The target is an AsnC family transcriptional regulator from Halobacteriales, an order of salt-loving archaea. The site addressed here consists of a helix, a neighboring strand and the loops at either end of that strand.

Target sequence: MSAELDDTDRRIIDALLDNGRASASELAEQAEIATATATKRLQRLEEDGVIDGYQPEIDYGAFGYEVTAVFRLDVDGEGLETVVDDLRDAGNMVGVYEVTGSDDVVAVGKFENTEALNAQIKSVLTHPEVRSARTSIVLDTVCEYDRLPVDTEE

Starting minibinder, 84 residues: SGQAYRDVIAAYKLFSKGRATIEQIVAVADRYGADEDEVASMLSKNYNKRIKTASRKERKRLLDAYVRAINELYLYAREQAAAQ

The two are predicted to dock like this:
């Protein structure tokens, strides 16, 4: 269990979410603290796992990933682990979720083309542990990797 | 072959309008010895040609028909294999 986040931590994280390339001096300015303090706070947030890493936001379409699809799977109870592992190992899934309701797994994949999508649809529908599957193609990504509020007005 | 493609796509166009079933597409493909993977490739080729000039409204219609056909195609193939 990490130490409790204070208002300064929250302002630093909020500023970093606005600009992931902000220098320590820019973050310090926004958080109204000394640069040395901002540097130490960032190191602690990283060590504590509050900042779990730095990744650029990538337009995967630039790398040829032009098709996004959502898979909904109904899976034999004994086969759930196997299906989830196979989806994770497919290399093109950006999210795999074990869910409640009528389906057991929801997965989101990105594909270079329709041939790659067809192969994944076939793989899912012919998987021995999959009772049924439905695929939806994403027509438009309204938002993805959106931010959650982290700065409270306490 | 070119004739196989034309006949499969003609059947697919009827399917997309609700005037043919997936079984009918497969029956056309069977005349040419084309399996479900070859049919999927033909549908993909047809989709890729049409999507290039499609309006947003047409894009949704093309995607809905394409995905439905691919899903039904492989489900039908699985059911046929299980019936053996």
């Amino acid at each position: 269990m990490s130490a409790e986040l204070d208002d300064t931590d929250r302002r630093i994280i909020d500023a970093l979410l606005d600009n992931g390339r902000a220098s320590a001096s820019e973050l310090a300015e926004q958080a109204e603290i000394a640069t040395a303090t901002a540097t130490k706070r960032l190191q602690r947030l990283e060590e504590d796992g509050v900042i779990d890493g730095y990744q650029p936001e990538i337009d995967y379409g630039a790398f040829g990933y032009e098709v996004t699809a959502v898979f909904r799977l109904d899976v034999d109870g004994e086969g759930l682990e196997t299906v989830v592992d196979d989806l994770r190992d497919a290399g093109n899934m950006v999210g795999v979720y074990e869910v409640t309701g009528s389906d057991d797994v929801v997965a989101v994949g990105k594909f270079e083309n329709t041939e790659a999508l067809n192969a994944q649809i076939k793989s899912v529908l012919t998987h021995p542990e999959v009772r049924s599957a439905r695929t939806s193609i994403v027509l438009d990504t309204v938002c993805e990797y959106d931010r959650l509020p982290v700065d409270t007005e306490e | 072959s070119g004739q196989a493609y034309r006949d499969v796509i003609a059947a697919y166009k009827l399917f997309s309008k609700g005037r043919a079933t997936i079984e009918q597409i497969v029956a056309v493909a069977d005349r040419y010895g084309a399996d479900e993977d070859e049919v999927a490739s033909m549908l993909s080729k047809n989709y890729n040609k049409r999507i290039k000039t499609a309006s947003r409204k047409e894009r949704k219609r093309l995607l809905d028909a394409y995905v439905r056909a691919i899903n039904e195609l492989y489900l039908y193939a699985r059911e046929q294999a299980a019936a053996q």

All structures and changes in binding below came from a computer model judging predicted interfaces, and none was measured.

The starting binder met the target with its third and fourth helices. From helix 3, Asp37 formed a salt bridge with target Lys122, while Ser44, Tyr47 and Asn48 gathered around target Thr114. Helix 4 ran across the site, from target Leu139 to Leu125. Each mutant was built on and compared with the current lead, initially the starting design.

The first mutant changed binder Tyr74 to Phe, in helix 4, where the tyrosine rested against target Lys122 and Leu125. In a word, the predicted effect was neutral. Phenylalanine kept both contacts and added target Asn118 and Ile121, and binder Glu36 gained a salt bridge to target Lys122. The hydroxyl seemed dispensable, but the replacement was not kept.

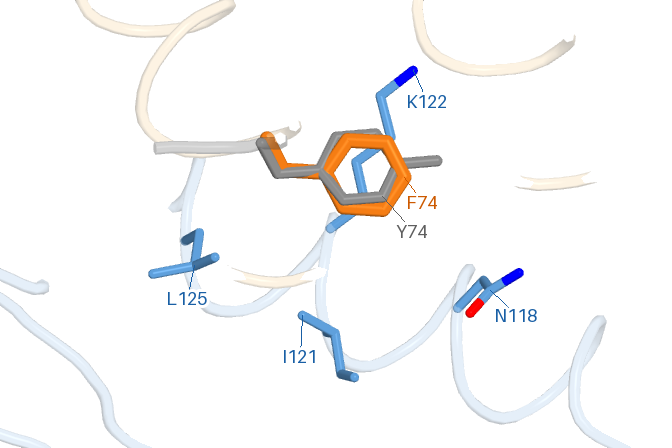
Binder Tyr74 to Phe beside target Asn118, Ile121, Lys122 and Leu125, with the old side chain gray, the new one orange and target residues blue. Throughout, dashed lines are the polar contacts of just the one model drawn; a bond that most other predictions lack is treated as absent in the text.

Binder Lys60 to Met altered a helix 4 residue lying against target Leu139. The predicted consequence was weakened binding. Methionine still touched that leucine, so the contacts did not explain the loss, and Lys60 stayed.

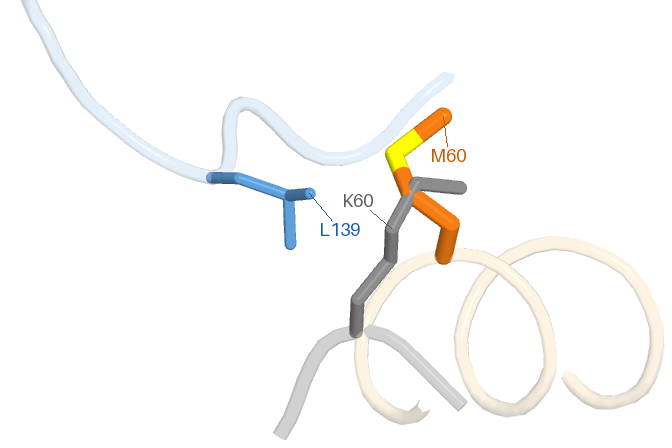
Binder Lys60 to Met beside target Leu139.

Binder Asn71 to Leu replaced a helix 4 side chain that only grazed target Ile121, Leu125 and Thr135. This mutant was predicted to be far less able to bind and was dropped. It could not be placed reliably on the target. Despite the hydrophobic residues nearby, the position may have needed a polar group.

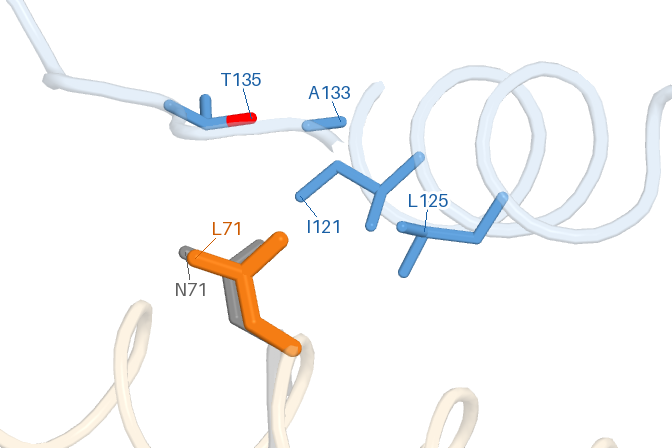
Binder Asn71 to Leu near target Ile121, Leu125, Ala133 and Thr135.

Binder Tyr66 to Ile removed a helix 4 ring that leaned on target Thr114 and hydrogen-bonded to Asn118. The computed verdict was far worse, and Tyr66 was retained. No dependable complex emerged, but a short, branched isoleucine would plausibly lack the ring's reach, and its side chain cannot form a hydrogen bond.

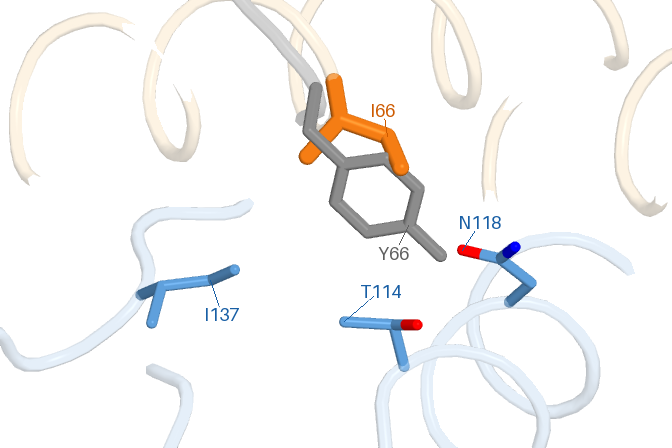
Binder Tyr66 to Ile near target Thr114, Asn118 and Ile137.

The next mutant paired binder Ser44 to Lys with Tyr66 to Thr. The serine had hydrogen-bonded to target Thr114, and the tyrosine had engaged both Thr114 and Asn118. The modelled consequence was greatly weakened binding, and neither was kept. The bound arrangement was uncertain. Losing the tyrosine might have sufficed, though the lysine's share could not be separated.

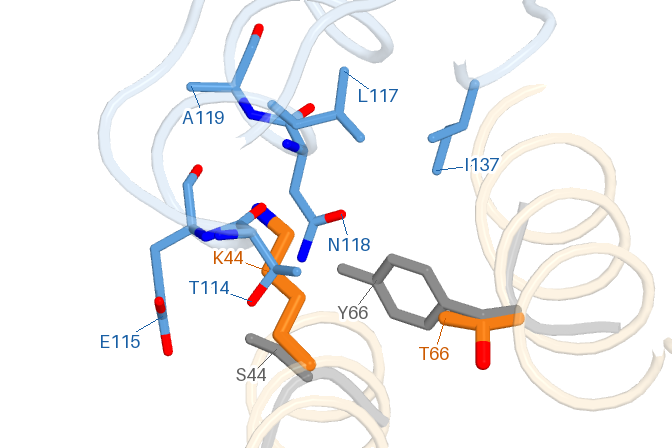
Binder Ser44 to Lys and Tyr66 to Thr, laid onto the earlier design's pose, near target Thr114, Glu115, Asn118 and Ile137.

Binder Tyr74 to Asp exchanged the ring beside target Lys122 and Leu125 for a short acid. The mutant was expected to bind much less well and was discarded. The model found no convincing placement for it. Since phenylalanine had been tolerated, the ring's nonpolar surface probably mattered more than any attraction between an acid and the target lysine.

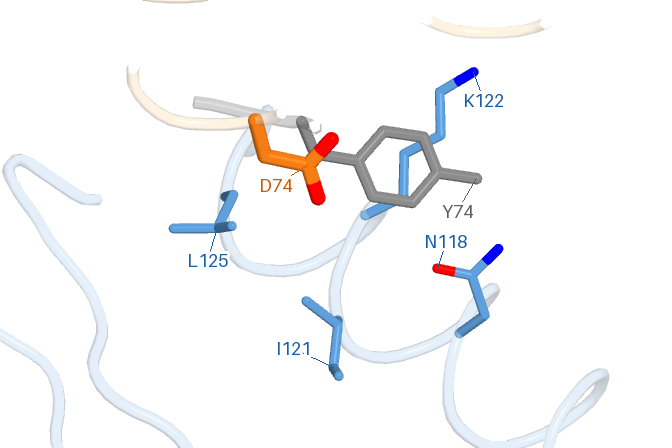
Binder Tyr74 to Asp near target Asn118, Ile121, Lys122 and Leu125.

Binder Asn71 to Asp put an acid in place of the amide that skimmed target Ile121, Leu125 and Thr135. In short, the prediction was far better, and this mutant became the current lead. Aspartate settled against target Arg134 and Thr135, hydrogen-bonding to both the backbone and side chain of the threonine. A carboxylate can accept hydrogen bonds through both oxygens, which likely suited this strand, and the nearby arginine may have favored its charge.

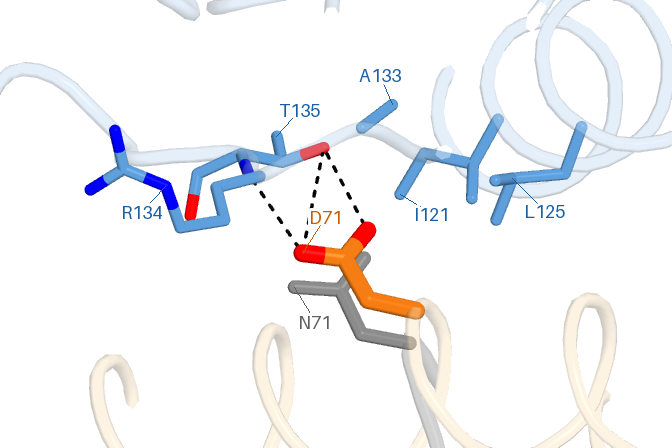
Binder Asn71 to Asp near target Ala133, Arg134 and Thr135.

Binder Arg78 to Leu changed a helix 4 residue that touched target Leu125 and hydrogen-bonded to the backbone of Leu125, Val130 and Arg131. The result was weaker predicted binding, so Arg78 remained. Leucine only brushed target Leu125, and binder Asp71 lost its hold on target Arg134 and Thr135, although the backbone of binder Ala40 gained a hydrogen bond to target Asn118. The arginine may have steadied this whole end of the helix.

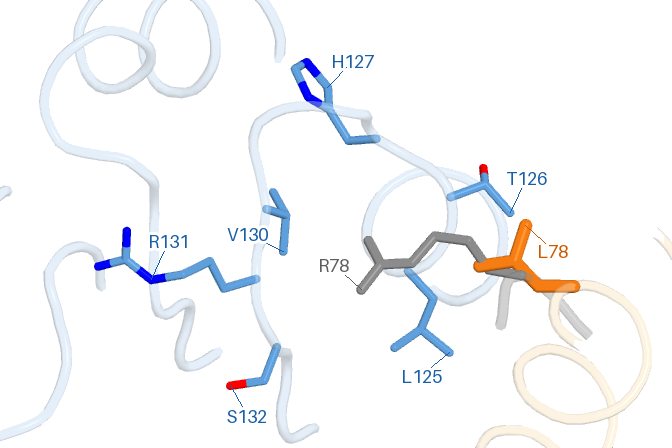
Binder Arg78 to Leu near target Leu125, His127, Val130 and Arg131.

Binder Asp71 to Val and Tyr74 to Trp came together, altering the acid bonded to target Thr135 and the ring against target Lys122 and Leu125. The pair was predicted to leave the binder far less able to bind and was set aside. No trustworthy complex was obtained. Valine could not supply the acid's hydrogen bonds and tryptophan might have crowded the target helix, but neither was tested alone.

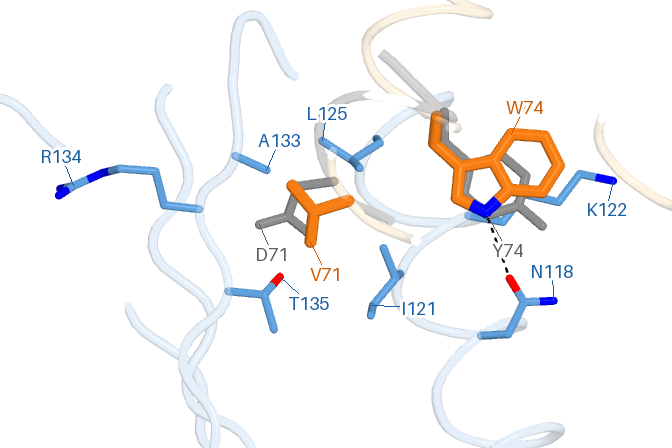
Binder Asp71 to Val and Tyr74 to Trp near target Lys122, Leu125, Arg134 and Thr135.

Binder Leu63 to Val, at a helix 4 contact with target Ile137, was combined with Tyr66 to Arg, beside target Thr114 and Asn118. The computed outcome was much worse, and the current lead stood. The model could not settle on a bound position. This fitted the earlier losses of Tyr66, although the valine could also have contributed.

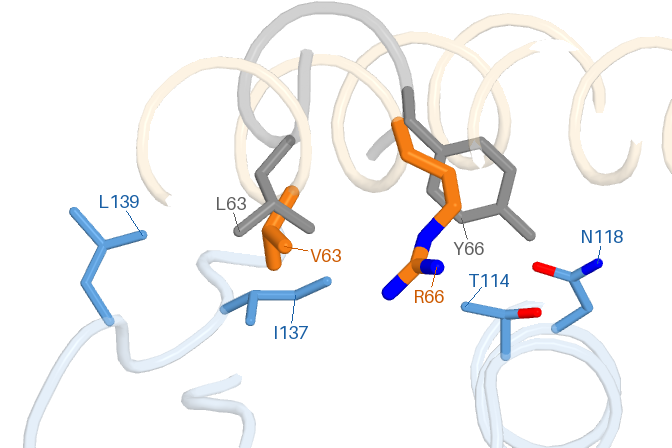
Binder Leu63 to Val and Tyr66 to Arg, laid onto the earlier design's pose, near target Thr114, Asn118, Ile137 and Leu139.

Binder Arg59 to Lys changed a helix 4 residue with no consistent target contact. The expected consequence was preserved binding. Lysine found no steady partner either, though the binder Ala40 backbone gained a hydrogen bond to target Asn118. Keeping the charge at a peripheral position probably altered little, and the replacement was not adopted.

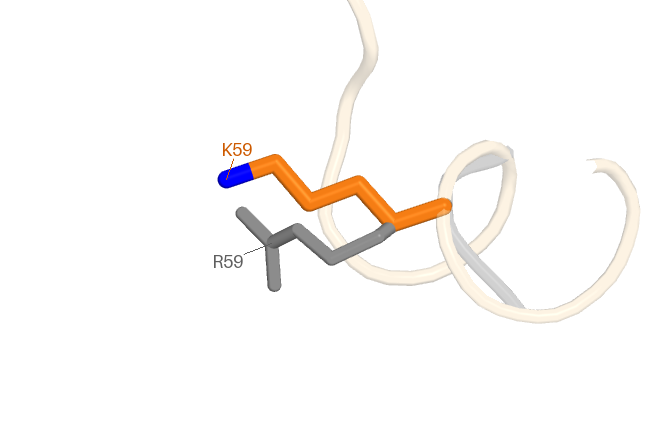
Binder Arg59 to Lys, with no target residue close enough to be drawn.

Binder Val67 to Gly removed a helix 4 side chain that pressed on target Thr135 and Ile137. The mutant was predicted to be better able to bind and became the current lead. Glycine hardly reached either residue, but binder Arg56, Arg59 and Leu63 all gained contact with target Leu139. Glycine usually costs helix stability, so the gain suggested that removing bulk let the helix sit more favorably against the target.

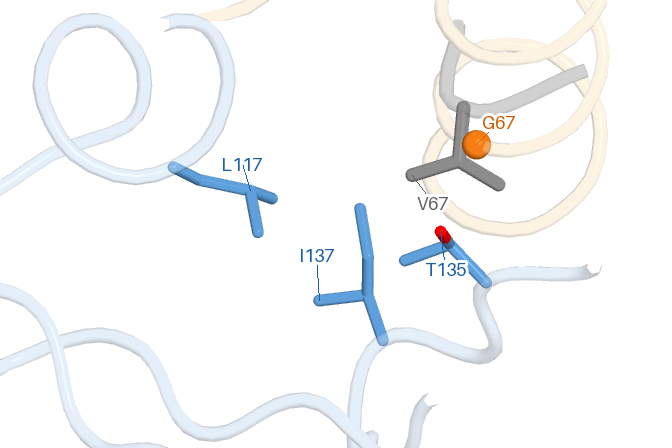
Binder Val67 to Gly near target Leu117, Thr135 and Ile137.

Binder Leu63 to Ala was then paired with Tyr74 to Phe. In the current lead, the leucine touched target Ile137 and Leu139, and the tyrosine touched target Asn118 and Lys122. In a word, the prediction was better, and both replacements were carried forward. Alanine kept only the Ile137 contact, while phenylalanine added target Ile121. Binder Glu36 gained a salt bridge to target Lys122, binder Asn48 a hydrogen bond to target Thr114, and binder Asp71 a contact with target Ala133. Binder Arg56 and Arg59 no longer rested on target Leu139, so the binder may have shifted its seating.

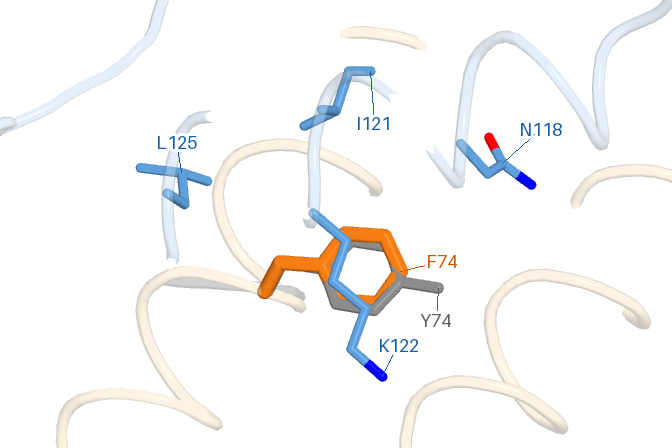
Binder Tyr74 to Phe near target Asn118, Ile121, Lys122 and Leu125.

Binder Phe74 to Tyr restored the hydroxyl on the ring lying against target Asn118, Ile121 and Lys122. The modelled consequence was essentially unchanged binding, so Phe74 stayed. Tyrosine lost the Ile121 contact, and the salt bridge from binder Glu36 disappeared. Because this reversal made little difference, the preceding gain probably owed more to the alanine at binder position 63.

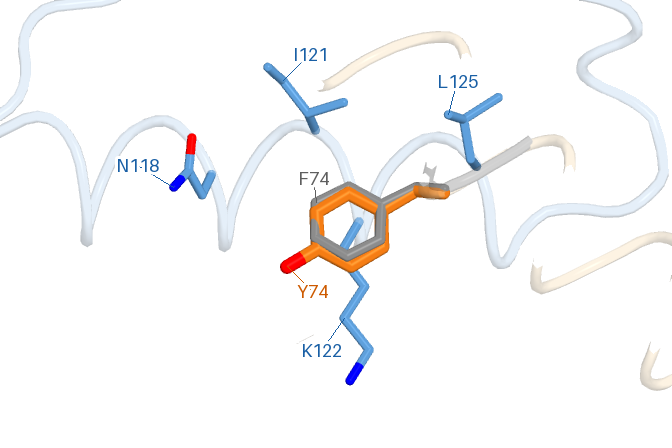
Binder Phe74 to Tyr near target Asn118, Ile121, Lys122 and Leu125.

Binder Ser41 to Leu, at a helix 3 position without a steady contact, accompanied Asp71 to Phe, where the acid lay along target Ala133, Arg134 and Thr135. This mutant was predicted to bind far less well and was rejected. Leucine reached target Glu115, and phenylalanine touched target Leu125 and Ala133, but the hydrogen bonds to Thr135 vanished. Binder Leu75 also lost target Leu125, and binder Arg78 its bond to the target His127 backbone. Losing the acid was the likelier cause, though it was not isolated.

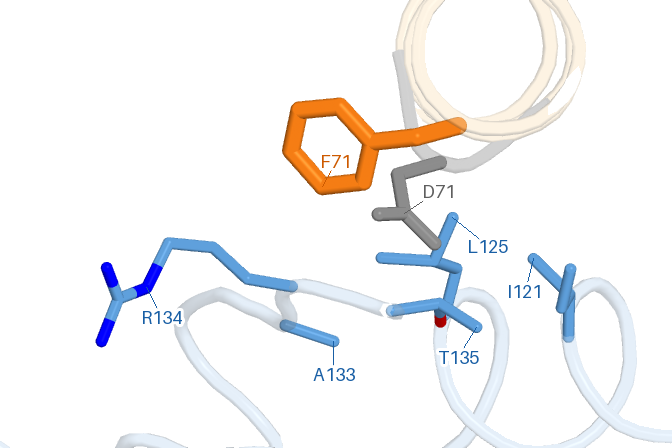
Binder Asp71 to Phe near target Leu125, Ala133, Arg134 and Thr135.

Binder Glu36 to Asp shortened a helix 3 acid paired with target Lys122. The computed effect could be summed up as neutral, and Glu36 was kept. Aspartate formed the same salt bridge, suggesting that side-chain length mattered little here.

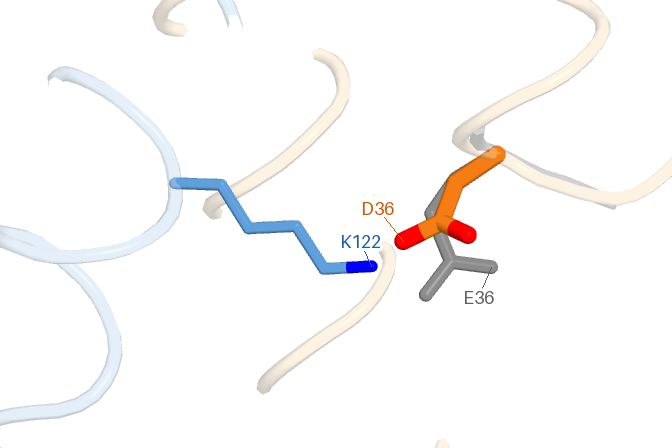
Binder Glu36 to Asp beside target Lys122.

Binder Ser44 to Gly removed a hydroxyl that hydrogen-bonded to target Thr114. The predicted consequence was preserved binding, and the current lead was unchanged. Glycine made only glancing contact with the threonine. The bond may have been expendable because binder Tyr47, Asn48 and Tyr66 also engaged that residue.

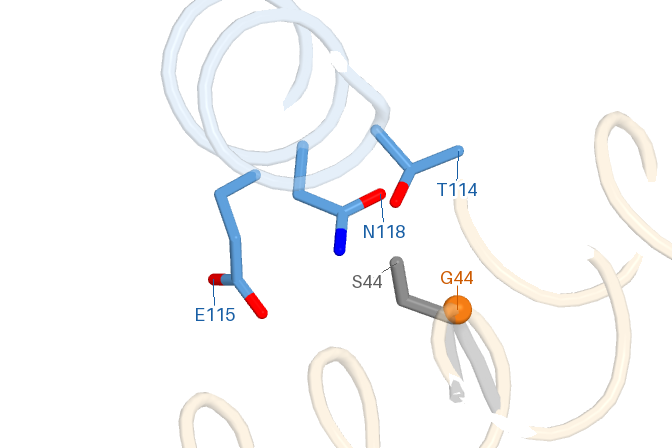
Binder Ser44 to Gly near target Thr114, Glu115 and Asn118.

Binder Phe15 to Tyr, in helix 1 and without a regular target contact, was joined by Phe74 to Tyr, at the ring against target Asn118, Ile121 and Lys122. The mutant was expected to be about as able to bind and was not taken forward. Tyr15 found no lasting partner, while the target Ile121 contact and the binder Glu36 salt bridge were again lost, apparently at little cost.

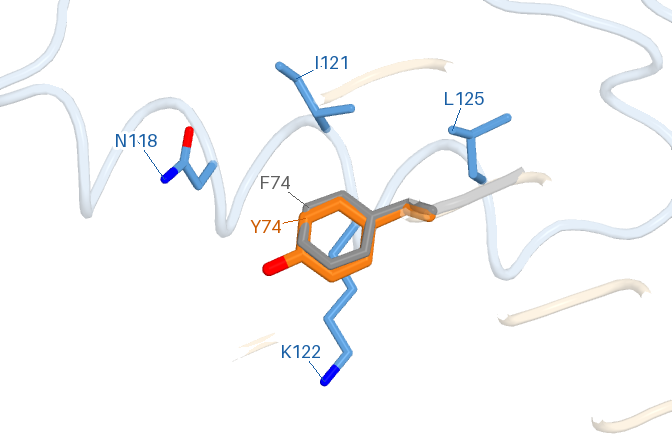
Binder Phe74 to Tyr beside target Asn118, Ile121, Lys122 and Leu125.

The best design overall carried Leu63 to Ala, Val67 to Gly, Asn71 to Asp and Tyr74 to Phe. Its predicted binding ranked far above that of the start, and its interface was modelled with confidence.

Final sequence: SGQAYRDVIAAYKLFSKGRATIEQIVAVADRYGADEDEVASMLSKNYNKRIKTASRKERKRLADAYGRAIDELFLYAREQAAAQ

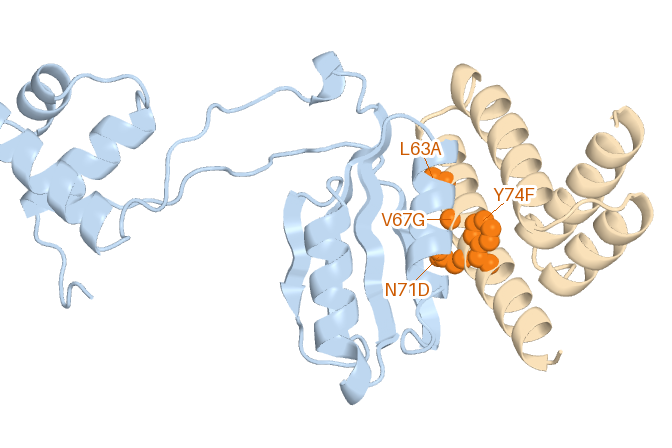
The whole final complex, with the target pale blue, the binder pale orange and the side chains that differ from the start as orange spheres.

Against this target, the predictions favored an interface carried mainly by binder helix 4, with polar anchors directed at the target backbone. The clearest preference was aspartate at binder position 71, hydrogen-bonded to target Thr135. Arginine at 78 supported it, bonding in the final design to the backbone of target Leu125, His127 and Val130. Facing the target helix, the model preferred aromatic rings: tyrosine at 66, reaching target Thr114 and Asn118, and either phenylalanine or tyrosine at 74. Near target Ile137 it favored small residues, glycine at 67 and probably alanine at 63, while lysine outranked methionine at 60.

Helix 3 supplied acids for target Lys122 and polar groups for target Thr114, and it tolerated a shorter acid at 36 or glycine at 44. The predictions argued against hydrophobic residues at binder position 71, leucine at 78, aspartate at 74 and nonaromatic replacements for Tyr66. Across the series, well-placed hydrogen bonds and room for the helix to settle appeared to do more for predicted binding than added hydrophobic bulk.